Point mutants of a minibinder against a DUF7674 domain-containing protein

The target is a DUF7674 domain-containing protein from Sphingobacteriaceae, with the sequence: MIYDEQICELLKIEVPEIKNDGYSLNSTDCISGIKLLTMYTAKLIEKGSVEGVQKCFLLAEQFMVNGSRLVKSVLTAQFLIRIYPMLKPEKVQNYPFQTLLTGHLLSQYRYSINMDKW

The starting binder has the sequence: MDLSKLSLKEFFQIFFLAMAMVKLEGKPNPKYSKSEQQIVDVGMKMIKKIGKKDHKEAKKAFLKGEMLEQSQKDFNKIVN

A model of the two together, with the target as the first chain:
Amino acid sequence: MIYDEQICELLKIEVPEIKNDGYSLNSTDCISGIKLLTMYTAKLIEKGSVEGVQKCFLLAEQFMVNGSRLVKSVLTAQFLIRIYPMLKPEKVQNYPFQTLLTGHLLSQYRYSINMDKW
Amino acid sequence: MDLSKLSLKEFFQIFFLAMAMVKLEGKPNPKYSKSEQQIVDVGMKMIKKIGKKDHKEAKKAFLKGEMLEQSQKDFNKIVN
Repeated sequence: MIYDEQICELLKIEVPEIKNDGYSLNSTDCISGIKLLTMYTAKLIEKGSVEGVQKCFLLAEQFMVNGSRLVKSVLTAQFLIRIYPMLKPEKVQNYPFQTLLTGHLLSQYRYSINMDKW
Repeated sequence: MDLSKLSLKEFFQIFFLAMAMVKLEGKPNPKYSKSEQQIVDVGMKMIKKIGKKDHKEAKKAFLKGEMLEQSQKDFNKIVN
């Protein structure tokens, strides 16, 4: 089980290149960590960085599969809601990033495009 | 947990998803973490501030897009 206080530490370990203006990974606050992951992933999508996006999606999948109820809720409310609109076919510029989704993220993506309520 | 990093919309999305997950677990005495309790406490304050009697009515208003600018200001005061 991945708890909310572990999110920032896991980002440091799995995505050490995630360095942004003034963001700190010394917090035990999962909101900070998940917001940072979300904004970094969005930036990578805009840049067309396939390897970077794949790594971020795999980490988010781990949070969705192994996260506590709170981690899953924050990930859903922030990461999925921000990222999934960027993956719609009419939004994708040079790579079908939705093809990098697997498991729970893929299931949630399919649900979101049918519901249009995220 | 620092809720001041959230908009009211983001906060309610977390709040309603967490409440739904608790309901789906179906346990008679669900345990909340300290962070979850904070979210629930703020959520209940906001439901009262927007004039709804329970989280079900607040969720209906949220899904219809009926959140007011004053509700955002009230949230900011509570979490800052």

All structures described here are computed, and every gain, loss or neutral effect is an estimate rather than a measurement.

The binder mutation A20Y, in helix 1, is predicted to stabilize the complex relative to the starting design. Alanine makes no lasting contact here, whereas tyrosine reaches target K117 and W118. The aromatic ring probably covers surface that a methyl group leaves exposed. This mutant becomes the template, the design on which further mutations are made and against which they are judged.

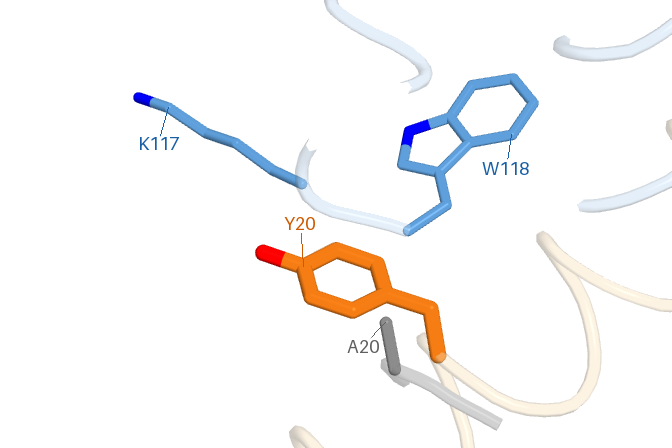
A20Y beside target K117 and W118, with the old side chain in gray, the new one in orange and target residues in blue. These views use one predicted model apiece and draw its polar contacts as dashes; the text goes by what most predictions agree on, which may be fewer bonds.

K31W, in a binder loop, is predicted to be severely damaging. The lysine is linked to target R69 by a backbone hydrogen bond, but the tryptophan mutant cannot be placed reliably on the target. The bulky ring may disturb the loop geometry that this bond requires. K31 is retained.

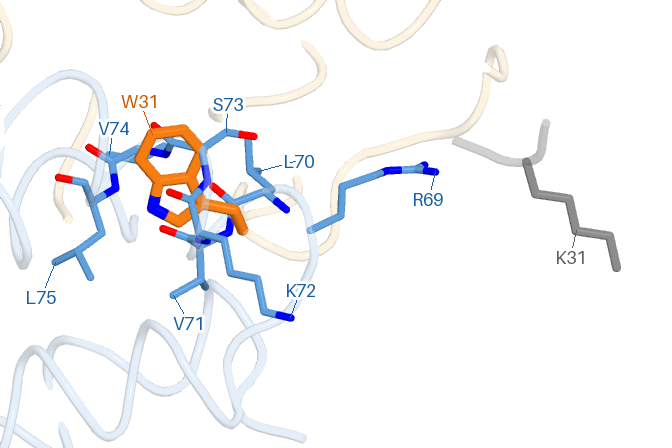
K31W laid onto the template's pose, with target residues R69 through L75.

Predicted binding is essentially unchanged by M21Q in helix 1. Methionine lies against target R69, K72 and S73, while glutamine keeps the R69 contact and forms a hydrogen bond to S73. The polar interaction may make up for the lost packing. The template keeps methionine.

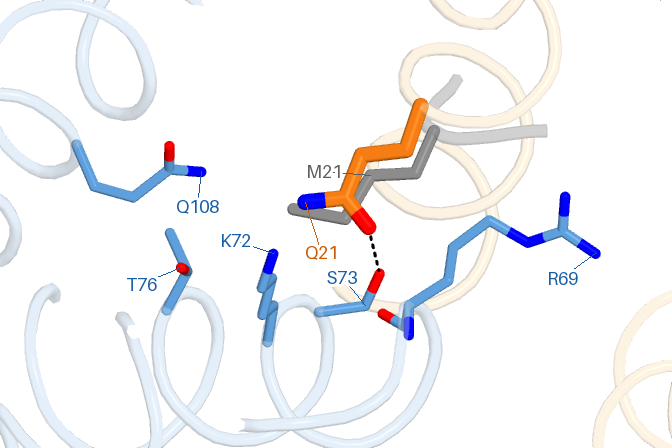
M21Q with target R69, K72, S73, T76 and Q108.

The helix 1 mutant E25D is expected to be a much weaker binder. Glutamate rests against target R69 and forms a salt bridge with it, whereas aspartate yields no dependable model of the complex. Because the charge is conserved, the likely cause is the loss of one methylene group of reach. The mutation is not kept.

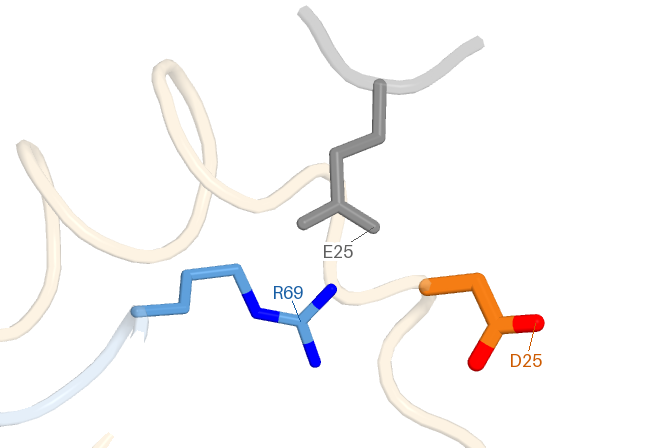
E25D laid onto the template's pose, next to target R69.

M21D is predicted to be tolerated, with no clear gain or loss. Aspartate gives up the methionine's contacts with target R69, K72 and S73, and the binder shifts position. In the new arrangement binder Q13 and F16 meet target W118, which may offset these and other lost contacts. The template stays as it is.

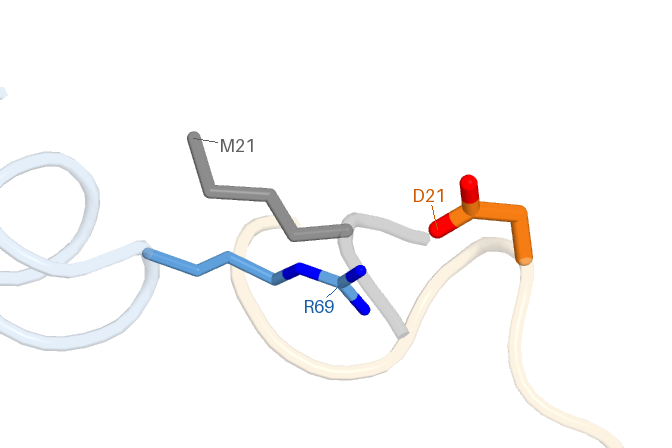
M21D near target R69, with the template laid onto the mutant's pose.

With A18L in helix 1, predicted binding is improved. Alanine only grazes target S73, while leucine extends to target R69. Arginine has a hydrocarbon stem beneath its charged tip, so a larger nonpolar neighbor plausibly suits it. Nearby contacts also rearrange: binder I14 trades target Q78 for S73, and binder Y20 loses target K117. A18L joins A20Y in the template.

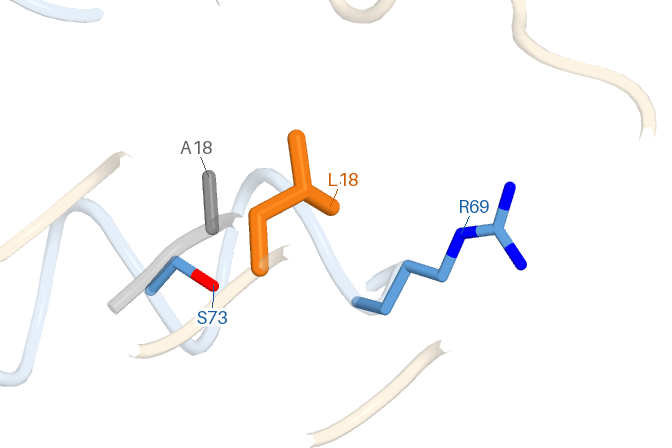
A18L with target R69 and S73.

The loop mutation M67F is predicted to be neutral. Neither methionine nor phenylalanine makes a persistent contact with the target, consistent with a position outside the interface. It is not carried forward.

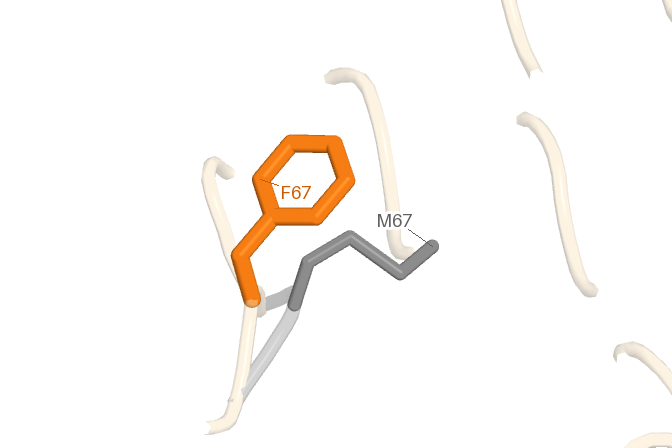
M67F, with no target residue close enough to be drawn.

E36R, in helix 2, is predicted to destabilize the complex greatly. Glutamate touches target R69 and L70 and forms a salt bridge with R69. With arginine in its place, no reliable bound arrangement emerges, probably because an attractive charge pair has become a repulsive one. The template keeps E36.

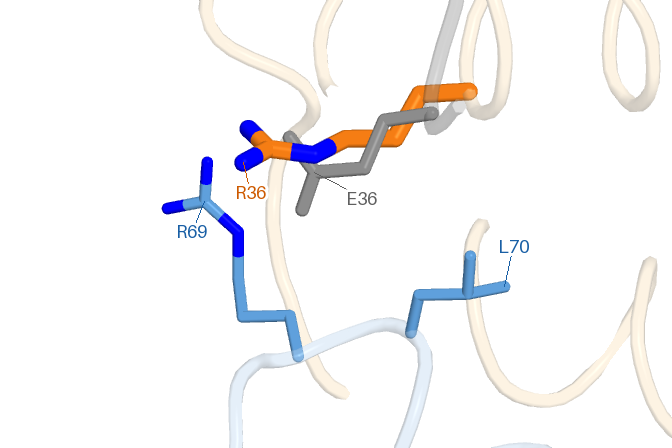
E36R with target R69 and L70.

S35H, also in helix 2, leaves predicted binding about the same. Serine and histidine each form a hydrogen bond to target D4, so the larger ring appears to do the same job as the hydroxyl group. Serine is retained.

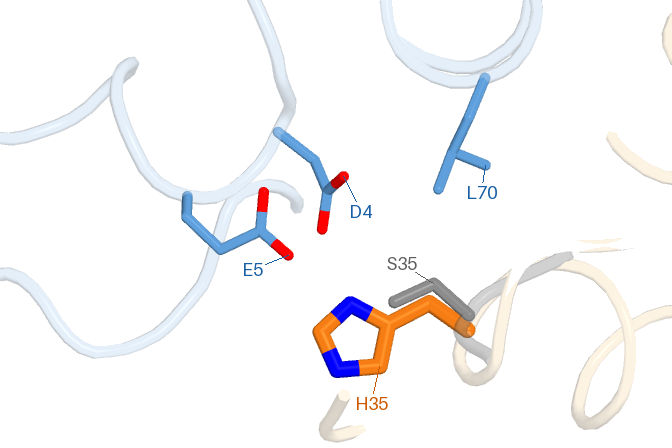
S35H with target D4, E5 and L70.

L17S, in helix 1, is predicted to be advantageous. Leucine contacts target S73, T76 and W118. Serine keeps S73 and W118, exchanges T76 for A77 and adds a hydrogen bond to the backbone of S73. A small polar side chain may let the two helices fit more closely, in keeping with new contacts from binder L18 to target S73 and from binder I14 to target I31. The gain comes despite the loss of backbone hydrogen bonds in the binder's N-terminal loop. The template now carries A20Y+A18L+L17S.

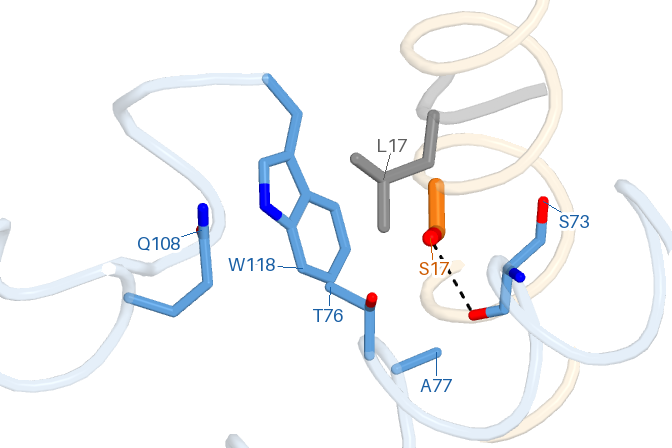
L17S among target S73, T76, A77, Q108 and W118.

Predicted binding is sharply reduced by E36N. The neutral, shorter asparagine loses the salt bridge to target R69 and only brushes target L70. The backbone hydrogen bond between binder K31 and target R69 also disappears, and a new salt bridge from binder E25 to target K72 does not compensate. Together with E36R, this suggests that the position needs an acidic group within reach of R69, and that merely avoiding a positive charge is not enough. E36 stays.

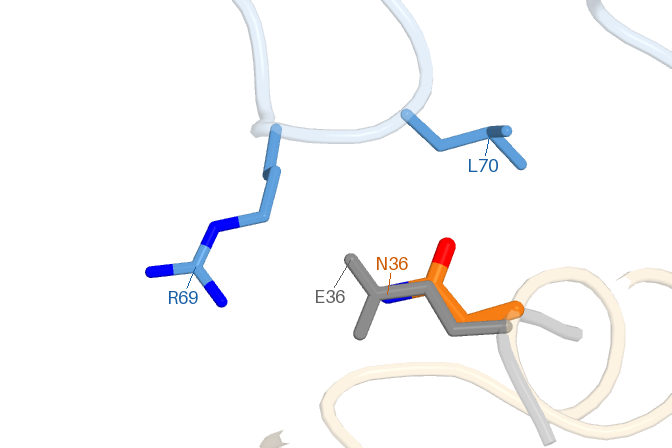
E36N with target R69 and L70.

The helix 1 mutant I14Y is expected to be a weaker binder than the template. Isoleucine sits against target I31 and A77. Tyrosine keeps both, adds target V74 and Q78, and forms a hydrogen bond to Q78. These richer contacts do not explain the loss, although crowding by the larger ring is one possibility. Isoleucine is retained.

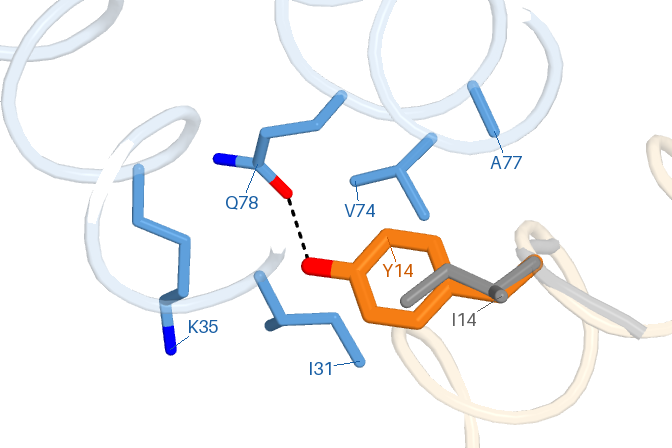
I14Y among target I31, K35, V74, A77 and Q78.

F62I, in helix 3, is predicted to be highly damaging. Phenylalanine leans on target M115, whereas isoleucine finds no stable partner. Binder Q13 also loses M115, and binder L63 loses target D116. The aromatic ring therefore seems to hold together a patch near the target's C terminus that the shorter, branched side chain cannot sustain. The mutation is dropped.

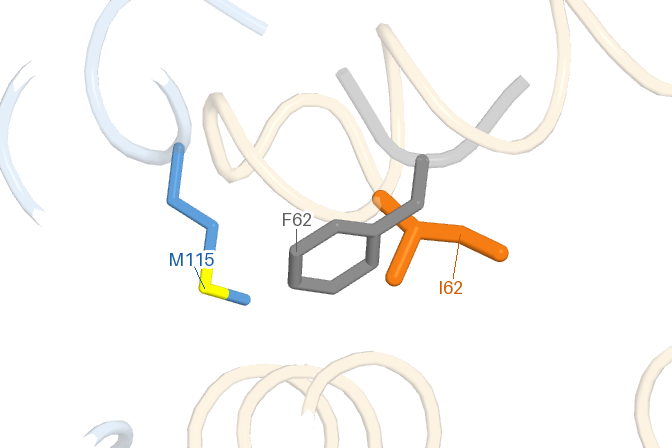
F62I beside target M115.

K5L, in the binder's N-terminal loop, is predicted to destabilize the complex. The template's lysine makes only marginal contact with target K35. Leucine meets target I31 and S32 and forms a backbone hydrogen bond with K35. Contacts shift elsewhere too, with binder I14 moving off target I31 and binder L18 off target S73. Both contacts had appeared with L17S, and their loss may outweigh the local gain. K5 is kept.

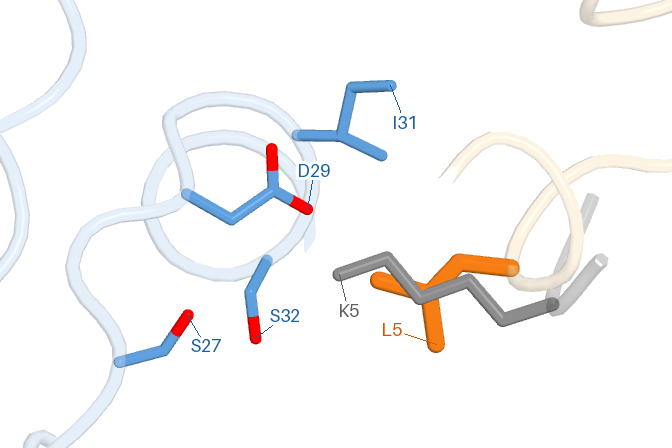
K5L with target S27, D29, I31 and S32.

L63R, in helix 3, reduces predicted binding. Leucine lies against target M115 and D116, while arginine holds neither, despite a charge complementary to D116. Binder S17 and Y20 also lose target W118, and binder Q13 loses target M115. Nonpolar packing appears more useful here than a potential salt bridge, and leucine remains in the template.

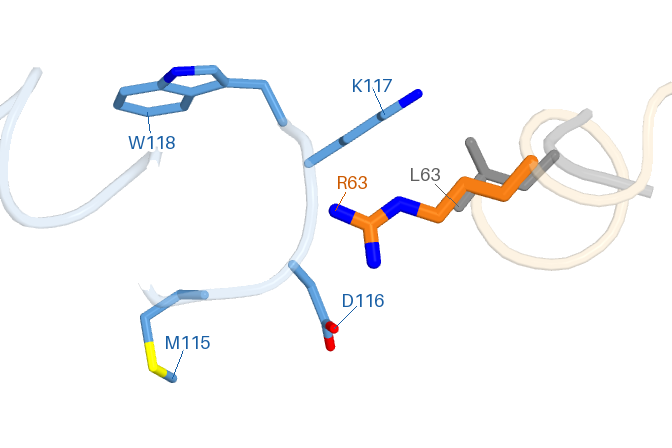
L63R with target M115, D116, K117 and W118.

E25L is predicted to be damaging. Leucine still contacts target R69 but cannot form the salt bridge, and binder S17 loses both its hydrogen bond to target S73 and its contact with target W118. The penalty is smaller than that of E25D on an earlier template, suggesting that glutamate contributes through packing as well as charge. E25 is retained.

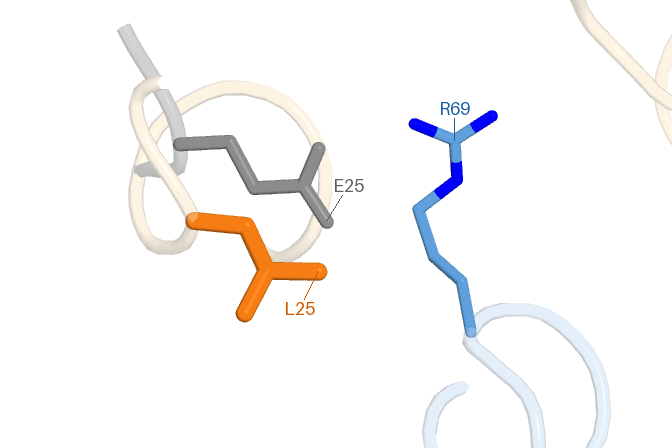
E25L beside target R69.

The best design of the series is A20Y+A18L+L17S, which is expected to be a much stronger binder than the starting design and has a confidently modelled interface. Its sequence is: MDLSKLSLKEFFQIFFSLMYMVKLEGKPNPKYSKSEQQIVDVGMKMIKKIGKKDHKEAKKAFLKGEMLEQSQKDFNKIVN

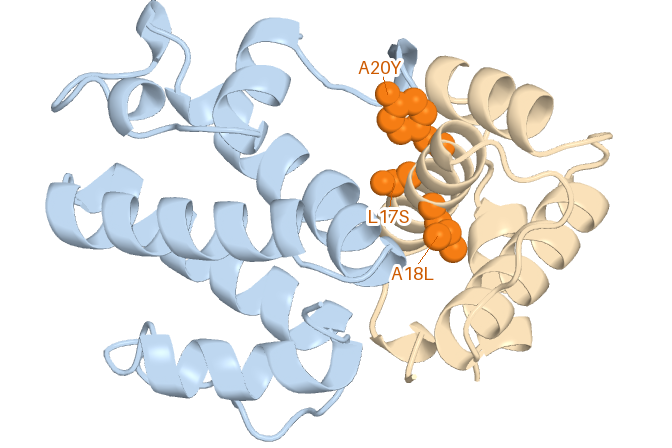
The final complex, with the target in pale blue, the binder in pale orange and the side chains changed by A20Y+A18L+L17S as orange spheres.

The predictions favor a binder that surrounds target R69. Glutamates at binder positions 25 and 36 supply salt bridges, the loop at K31 supplies a backbone hydrogen bond, and leucine at 18 adds nonpolar contact. They also favor covering the target's C-terminal M115, D116 and W118, using aromatic side chains at binder positions 20 and 62 and leucine at 63. At binder position 17, a small hydrogen-bonding residue facing target S73 is preferred over leucine. Binder positions 21, 35 and 67 tolerate the substitutions tested.

The predictions disfavor shortening or neutralizing binder E25, neutralizing or reversing the charge of E36, placing tryptophan at 31, and replacing F62 with isoleucine or L63 with arginine. Tyrosine at 14 and leucine at 5 are disfavored as well, even though each touches more of the target than the residue it replaces.